# Comparing antibody Fv variants against a Bacillota PF11372 domain protein

The target is a PF11372 domain protein from Bacillota: MQTITKHELQKMGFGPSQSADIVRRAKIYLVNKGYGYYSSKRLGRVPLSSVEHILGFPIDTKELEEKHHHA

Starting Fv (numbered sequentially along each chain, with H: for heavy, L: for light and no prefix for target residues): VH: EVQLVQSGAEVKKPGASVKVSCKASGYTFTQAVIHWVRQAPGQGLEWIGGINTYFLRAKYRRKFQGRVTMTADTSTSTVYMELSSLRSEDTAVYYCTRQLLGRDDIGFDYWGQGTLVTVSS VL: DVQVTQSPSSLSASVGDRVTITCRSSQSLLDSLDDNDLSWYLHKPGKAPQLLIYGASNRASGVPDRFSGSGSGTDFTLTISSLQPEDFATYYCLQTRYSPPTFGQGTKVEIK

The two are predicted to dock like this:
């Protein structure tokens, strides 16, 4: 199962506050889907698909792995 | 009731730009992605891009990168798609469509009526 | 880009017939939550597309129960159990698991 954290979202260009908000919303979504494990405030790693649900777009895993040399 | 109402048909010359609007109503505007999909004559459906109206972040299909811009105005609940450097192959019907974000991903559930863009010399 | 290929490209059938359309993906559409990110749309000339099925098998609101979807991973099927005159249209599958989202090429259903 592919997973993601706020740090990887920051590498994709989201700000620190946005990245934390996305993860928080992903956890709420997962709890609402019946995954009670994600109710913990200490968890910072979520399934990639939950974040894709919050953003509404698929995430290209190459975006997660590459540090862009142009910025 | 959910509605997406698009601006009217456009006739453009090659090299020009077109900006199509999509006004949303009947739901909380910031709870969705608005996607744009086109169909050229005799062709299938083609995804162009979309904009998350909460994070104001857009993603575009690579072939349109650099020619398309999607923006949102939350005060009017309206999304815009601007396509520049128009070519004859950009002649198509352009649709906006909603992907509601929330408990269930229910696909592209509401569609605008379509906007015909004709690019001719 | 992930390809989704529909079969057949077109078909002719009579009212009352059972029709099946397949959609094959070059990569698995099963996401991290074990949902299939595959949806089906109906499109008639001069009208906007209409969502029929989401998550491979869930019928959208207001869609008649003669429409059903099945399959998982790479192979998916749309079934119309008893074709009606209003079902004359082109049908598309859409994958949303991978960027960019991609439609199948379409299946035109003609009623005799």
């Amino acid at each position: 199962m592919q997973t993601i954290t706020k740090h990887e979202l920051q590498k994709m260009g989201f700000g620190p506050s946005q990245s934390a908000d996305i993860v928080r919303r992903a956890k709420i979504y997962l709890v609402n889907k019946g995954y009670g494990y994600y109710s913990s405030k200490r968890l910072g790693r979520v399934p990639l698909s939950s974040v894709e649900h919050i953003l509404g777009f698929p995430i290209d895993t190459k975006e997660l792995e590459e540090k862009h040399h142009h910025a | 009731e959910v509605q997406l109402v698009q601006s009217g048909a456009e006739v453009k010359k090659p090299g020009a730009s077109v900006k199509v609007s999509c006004k949303a109503s009947g739901y909380t505007f910031t709870q969705a992605v608005i996607h744009w999909v086109r169909q050229a004559p005799g062709q299938g459906l083609e995804w162009i891009g979309g904009i998350n109206t909460y994070f104001l972040r857009a993603k575009y299909r690579r072939k349109f990168q650099g020619r398309v811009t999607m923006t949102a105005d939350t005060s009017t609940s309206t999304v815009y798609m601007e396509l520049s450097s128009l070519r004859s192959e950009d002649t198509a019907v352009y649709y906006c469509t909603r992907q509601l974000l929330g408990r269930d991903d229910i696909g592209f559930d509401y569609w605008g009526q379509g906007t015909l863009v004709t690019v001719s010399s | 880009d992930v390809q989704v290929t529909q079969s057949p490209s077109s078909l002719s059938a009579s009212v009352g017939d059972r029709v099946t359309i397949t959609c094959r993906s070059s990569q698995s559409l099963l996401d991290s939550l074990d949902d299939n990110d595959l949806s089906w749309y109906l499109h008639k000339p001069g009208k906007a597309p209409q969502l029929l099925i989401y998550g491979a098998s869930n019928r959208a609101s207001g869609v008649p129960d003669r429409f059903s979807g099945s399959g998982s991973g790479t192979d998916f099927t749309l079934t119309i159990s008893s074709l009606q005159p209003e079902d004359f249209a082109t049908y598309y599958c859409l994958q949303t698991r991978y960027s960019p989202p991609t439609f199948g090429q379409g299946t035109k259903v003609e009623i005799k």

All structures and outcomes here are computed predictions, not measurements.

## Step 1: H:N52E and H:R57G

The predicted outcome of H:N52E with H:R57G is a large loss of binding. In the starting design, these CDR-H2 residues hydrogen bond to the target backbone, H:N52 at L55 and H:R57 at M12, and the arginine also rests against F14. The variant has no reliable pose, but glutamate lacks asparagine's donor group and glycine has no side chain, so either could be responsible. The start remains the incumbent.

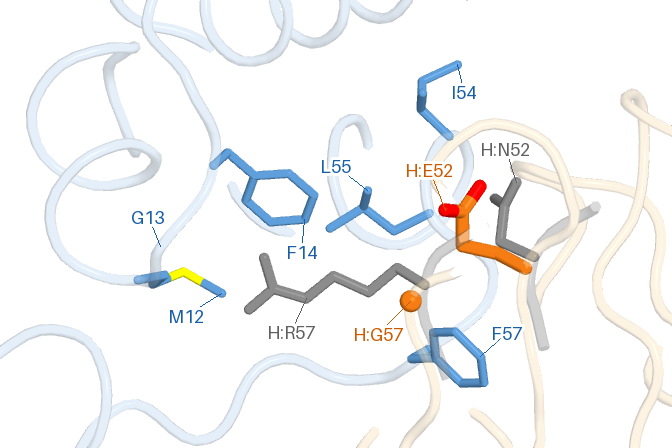
H:N52E and H:R57G are overlaid on the earlier pose, with old side chains gray, new ones orange, and target residues, including M12, F14 and L55, blue. Only one of the repeated predictions is pictured each time, with dashes for its possible hydrogen bonds; a bond that most other predictions lack is treated as absent in the text.

## Step 2: H:N52W and H:K59Y

Checked in silico, H:N52W with H:K59Y looks like a downgrade. The pair removes both the amide that bonds to L55 and a lysine that lies against F57 and forms a salt bridge with E63. Two bulky aromatics may be poor replacements for those polar groups, though their placement is uncertain.

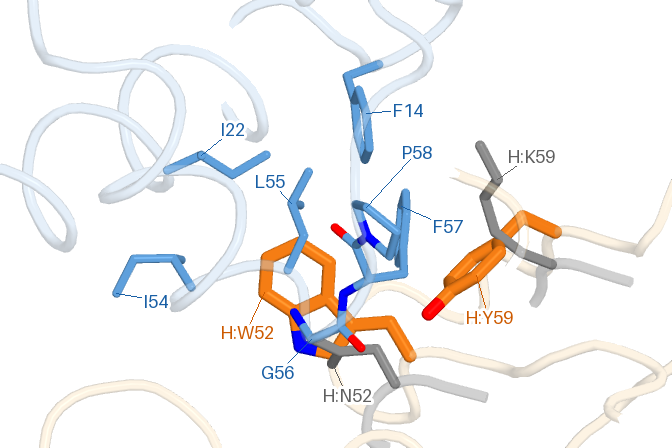
H:N52W and H:K59Y are shown with L55, G56, F57 and P58.

## Step 3: L:L33R and L:Y98H

If you make L:L33R and L:Y98H, predicted binding goes down. L:L33, in CDR-L1, nestles against L30, P47 and S49, whereas L:Y98, in CDR-L3, only grazes P58. Putting a charge into the leucine's largely nonpolar patch is a plausible cause, but there is no dependable pose to confirm it.

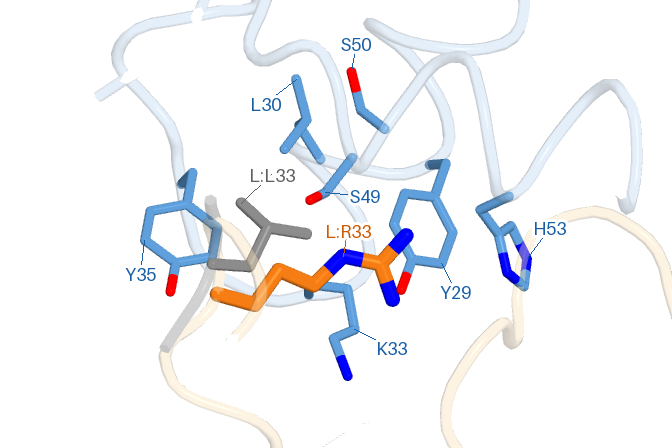
L:L33R is overlaid on the earlier pose near L30, K33, Y35 and S49.

## Step 4: H:G50Y and L:L33Y

The computed outcome of H:G50Y with L:L33Y is a large loss of binding. H:G50, in CDR-H2, sits just within reach of F57, and L:L33 already occupies the patch by L30. Tyrosine may crowd either site, although the variant cannot be placed with confidence.

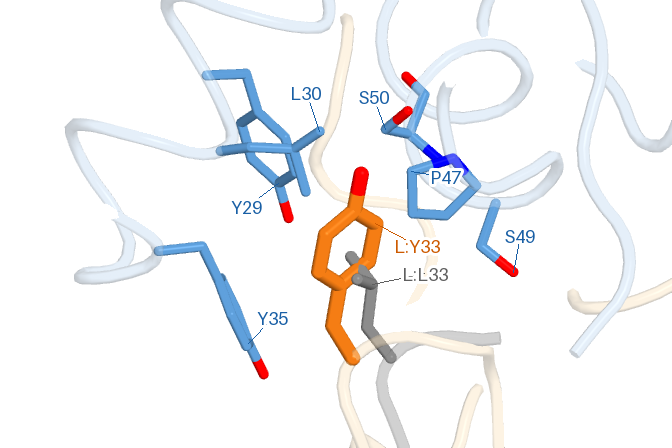
L:L33Y is overlaid on the earlier pose near L30, Y35, P47 and S49.

## Step 5: H:F55Y and H:R57H

Checked in silico, H:F55Y with H:R57H looks like a major upgrade, and the variant becomes the incumbent. H:F55 lies against I22, I54 and L55. Tyrosine keeps I22 and L55, trades I54 for Q18 and adds a hydrogen bond to D21, so it seems suited to a greasy patch with a polar rim. H:H57 gives up the arginine's bond to M12 but touches both F14 and F57.

Elsewhere, H:W47 meets F57 and H:R103 bonds to the N32 backbone, while H:K59 loses its E63 salt bridge and L:L33 leaves P47. Neither substitution can be credited alone.

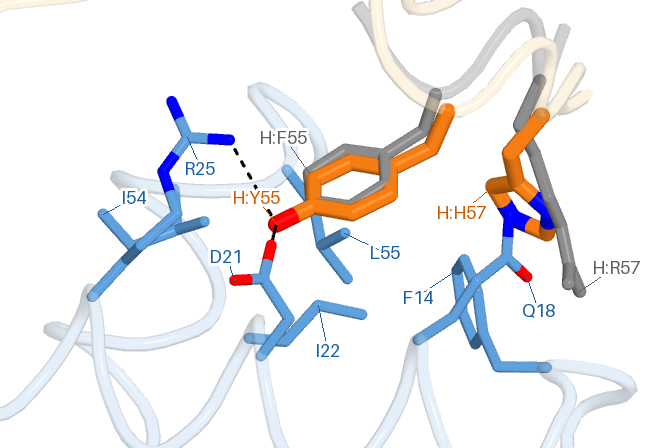
H:F55Y and H:R57H are shown with F14, Q18, D21, I22 and L55.

## Step 6: H:V33I and L:S99Y

If you make H:V33I and L:S99Y, predicted binding drops sharply. H:V33, in CDR-H1, sits against G56 and F57, and L:S99, in CDR-L3, against P58. Both substitutions add bulk beside the same target loop, which may lack the room, but no trustworthy pose emerges.

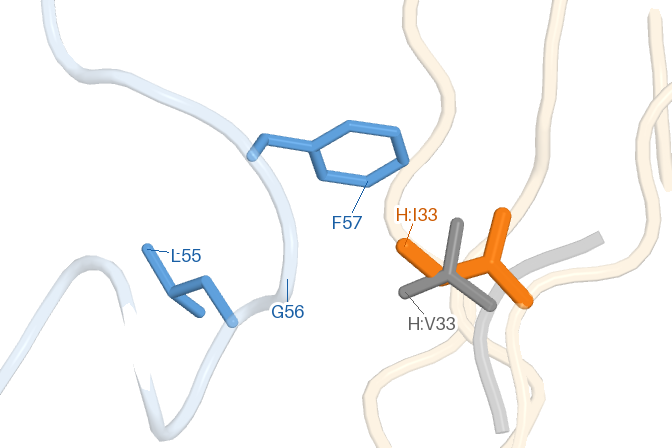
H:V33I is shown with L55, G56 and F57.

## Step 7: H:V33Y and H:D104R

The expected outcome of H:V33Y with H:D104R is a large loss of binding. The first puts a big ring where valine meets G56 and F57. The second reverses a CDR-H3 charge on the fringe of K33 and H53. With the new contacts unresolved, crowding and repulsion from K33 are both reasonable guesses.

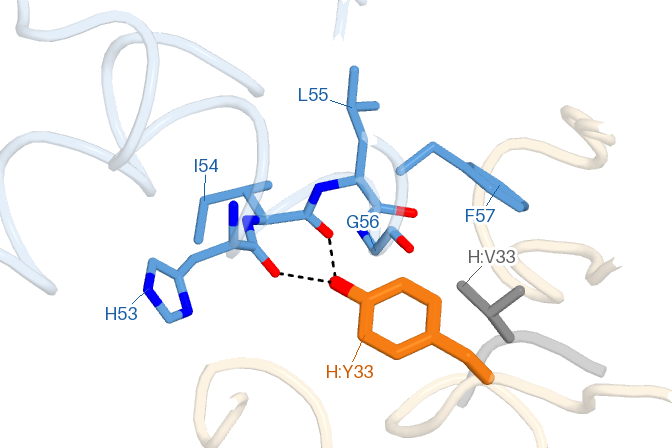
H:V33Y is shown with the target stretch from H53 to F57.

## Step 8: H:V33T and L:D37L

Checked in silico, H:V33T with L:D37L looks like an upgrade, and both carry forward. Threonine is about the size of valine and stays against G56, but it exchanges the F57 contact for a hydrogen bond to the L55 backbone. Nearby, H:H35 bonds to the G56 backbone, H:Q99 touches G56 and H:K59 regains E63, while H:H35, H:W47 and H:H57 come off F57.

This suggests that pairing with the target's backbone is worth some lost packing. Neither L:D37 nor L:L37 makes a lasting target contact, though that substitution could help indirectly.

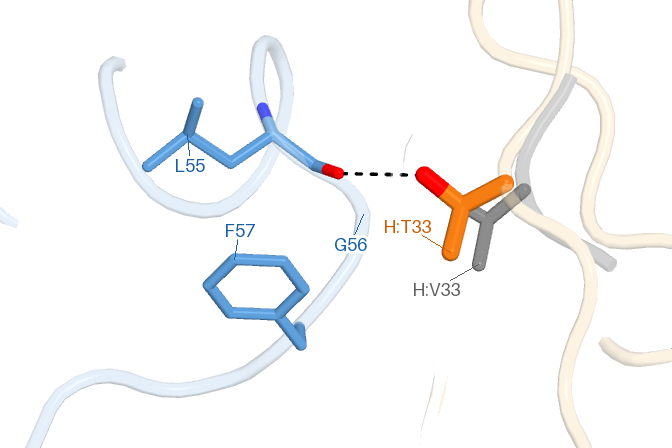
H:V33T is shown with L55, G56 and F57.

## Step 9: H:T33L and L:S99L

If you make H:T33L and L:S99L, modelled binding falls steeply. H:L33 touches G56 and F57 but cannot supply threonine's bond to L55. The bonds from H:H35 to G56 and from H:N52 to the I54 backbone also disappear, as does the H:Q99 contact. L:L99 simply keeps the serine's contact with P58, so the damage appears centered on the heavy chain's polar network.

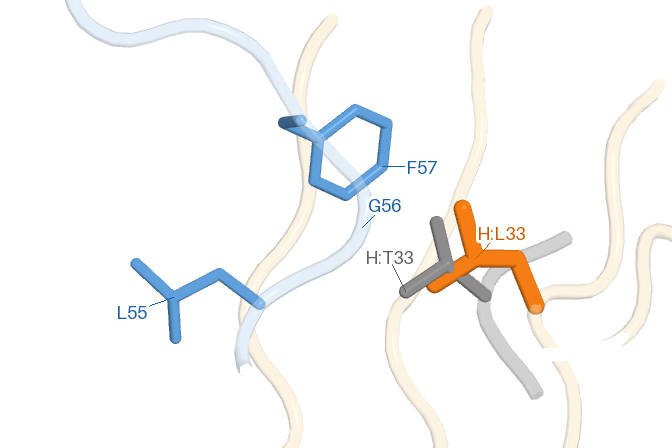
H:T33L is shown with L55, G56 and F57.

## Step 10: H:Y55R and L:P101S

The predicted outcome of H:Y55R with L:P101S is a loss of binding. In the incumbent, H:Y55 lies among F14, Q18, I22 and L55, bonding to D21 and, through its backbone, to Q18. The variant docks differently, with arginine against F57 and bonded to the P58 backbone. In CDR-L3, serine loses the proline's contact with P58. The new interactions apparently do not repay those given up.

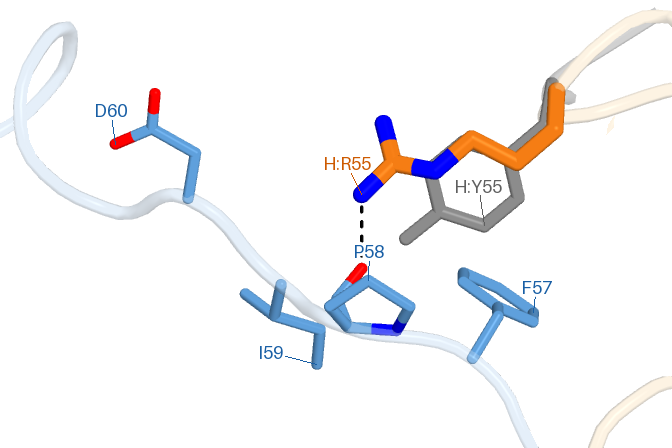
H:Y55R is shown near F57, P58 and D60, with the old binder overlaid on the new pose.

## Step 11: H:Y55W and L:T96F

Checked in silico, H:Y55W with L:T96F looks like a wash, so the incumbent stays. Tryptophan keeps a hydrogen bond to D21 and reaches R25 and I54, but loses F14 and the backbone bond to Q18. In CDR-L3, L:F96 covers G56, F57 and P58, where threonine only brushes P58. H:T33, H:K59 and H:I106 also gain interactions. The contacts do not explain why all this brings no net benefit.

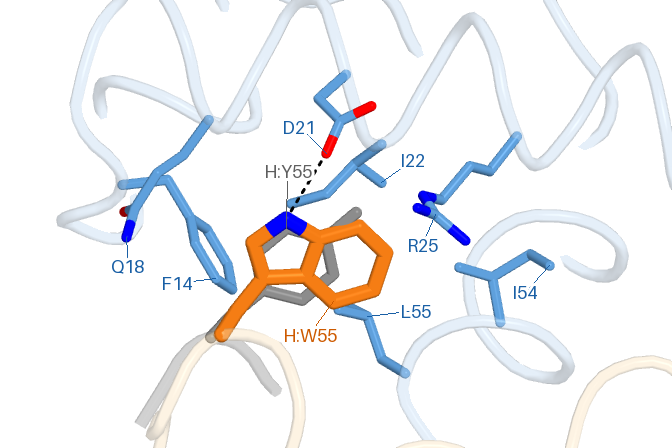
H:Y55W is shown with Q18, D21, I22, R25 and L55.

## Step 12: H:Y55R and H:G102A

If you make H:Y55R and H:G102A, predicted binding goes far down. Arginine again removes the ring that fills the I22 patch. H:G102, in CDR-H3, bonds to H53 through its backbone, and alanine might disfavor the shape that requires. Without a reliable pose, the two effects are hard to separate.

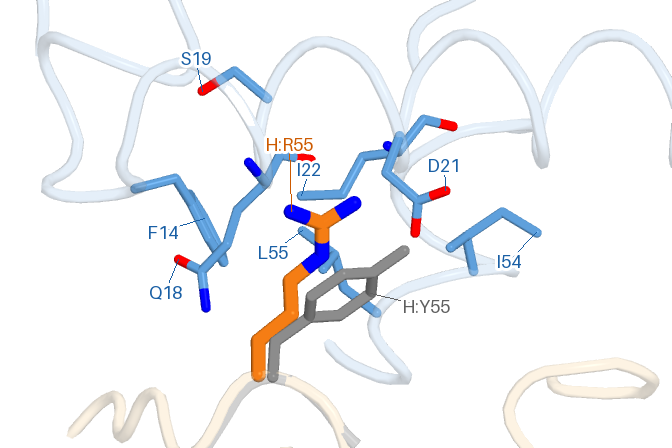
H:Y55R is overlaid on the earlier pose near F14, Q18, D21 and I22.

## Step 13: H:Y55G and H:L101F

The computed outcome of H:Y55G with H:L101F is a large loss of binding. Glycine retains none of the tyrosine's contacts, and the Fv adopts another pose, with H:F101 in CDR-H3 against F14 and F57 instead of the leucine's partner, L55. A likely reading is that the ring at H:55 helps set the docking orientation.

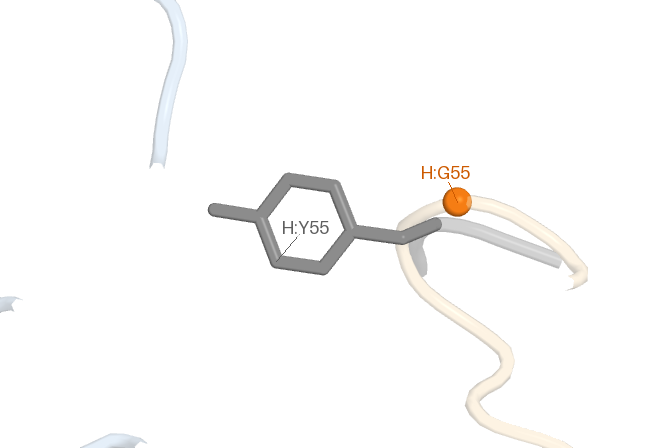
H:Y55G is shown with the old binder overlaid on the new pose and no target residue close enough to draw.

## Step 14: H:T33L and H:Y54Q

Checked in silico, H:T33L with H:Y54Q looks like a severe downgrade. The pair removes the hydroxyl that bonds to L55 and a CDR-H2 ring that leans on R25. The new geometry is uncertain, but the resemblance to step 9 casts suspicion on the leucine.

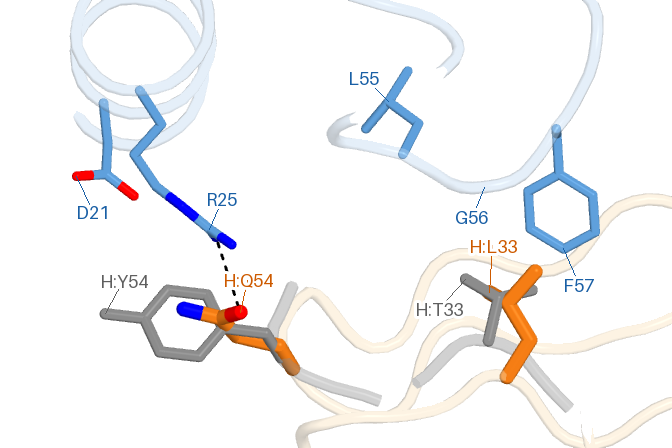
H:T33L and H:Y54Q are shown with R25, L55, G56 and F57.

## Step 15: H:T33I and L:R97A

If you make H:T33I and L:R97A, binding is expected to drop heavily. Isoleucine touches G56 and F57, and the same backbone bonds and H:Q99 contact vanish as in step 9. New bonds from H:K59 to the P58 backbone and from H:D104 to H53 do not compensate. L:R97, in CDR-L3, only skims Q2, E52 and P58 in the incumbent, and alanine skims just P58. The disrupted network seems the likelier cause, though losing the charge near E52 may contribute.

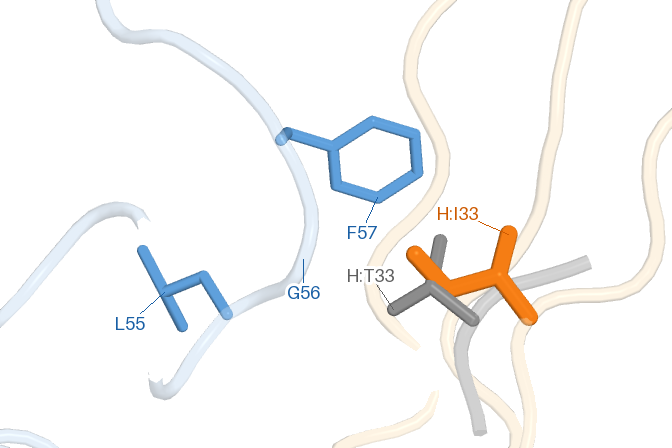
H:T33I is shown with L55, G56 and F57.

## Step 16: H:N52H and L:L33S

The predicted outcome of H:N52H with L:L33S is a large loss of binding. H:N52 bonds to the backbone of I54 and L55, a geometry histidine may not reproduce. Serine is probably too small and polar to replace leucine against L30, Y35 and S49. The modelling gives no firm pose to test either idea.

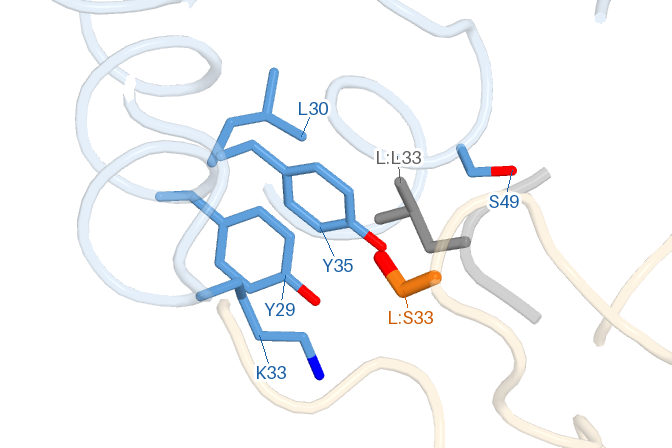
L:L33S is overlaid on the earlier pose near L30, Y35 and S49.

## Step 17: H:Y54T and H:L101V

Checked in silico, H:Y54T with H:L101V looks like an upgrade, and both are kept. Threonine retains only a trace of the tyrosine's contact with R25, while valine sits on I54 rather than the leucine's L55. H:G102 gains a backbone-to-backbone bond with H53, H:H57 returns to F57 and L:L33 reaches S50. The smaller side chains may let neighboring residues settle better, though their separate contributions are unknown.

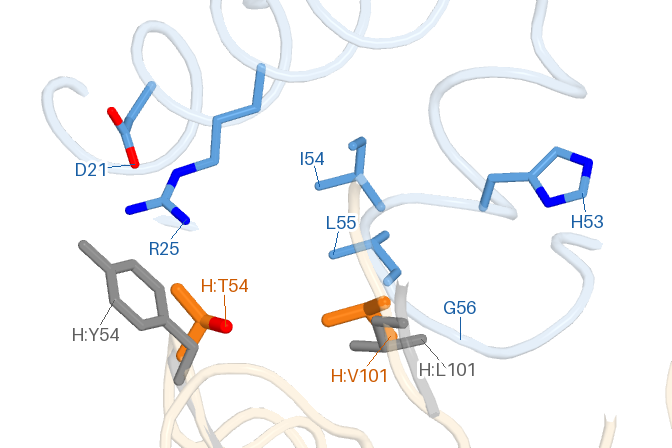
H:L101V and H:Y54T are shown with R25, H53, I54 and L55.

## What the predictions favor

The step 17 variant is the best of the series, with far better predicted binding than the start. It carries H:V33T, H:Y54T, H:F55Y, H:R57H, H:L101V and L:D37L.

Its sequence is: VH: EVQLVQSGAEVKKPGASVKVSCKASGYTFTQATIHWVRQAPGQGLEWIGGINTTYLHAKYRRKFQGRVTMTADTSTSTVYMELSSLRSEDTAVYYCTRQLVGRDDIGFDYWGQGTLVTVSS VL: DVQVTQSPSSLSASVGDRVTITCRSSQSLLDSLDDNLLSWYLHKPGKAPQLLIYGASNRASGVPDRFSGSGSGTDFTLTISSLQPEDFATYYCLQTRYSPPTFGQGTKVEIK

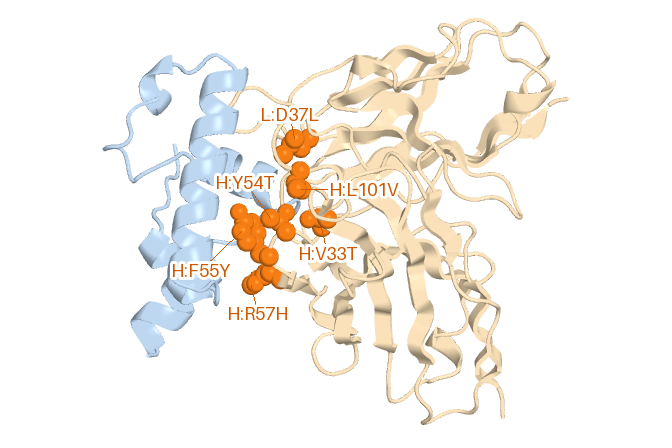
The final complex has the target in pale blue, the binder in pale orange and the side chains that differ from the start as orange spheres.

Because substitutions always come in pairs, preferences at single positions are inferences. The predictions favor compact polar side chains facing the target backbone from I54 to G56, supplied by H:T33, H:H35 and H:N52, with H:G102 bonding to H53 alongside. At H:55 they favor an aromatic ring that covers I22 and L55 and can donate a hydrogen bond to D21. Tyrosine fits, and tryptophan appears tolerated.

Around that core, the favored design places H:H57 against F14 and F57, modest side chains at H:54 and H:101, a nonpolar L:L33 by L30 and Y35, and L:S99 and L:P101 against P58. H:K59 and L:D35 provide the opposite charges for E63 and K33, respectively.

The predictions argue against side chains larger than valine or threonine at H:33, arginine or glycine at H:55, and every replacement tried for H:N52 or L:L33. Above all, they disfavor adding hydrophobic bulk at the cost of hydrogen bonds to the target's backbone.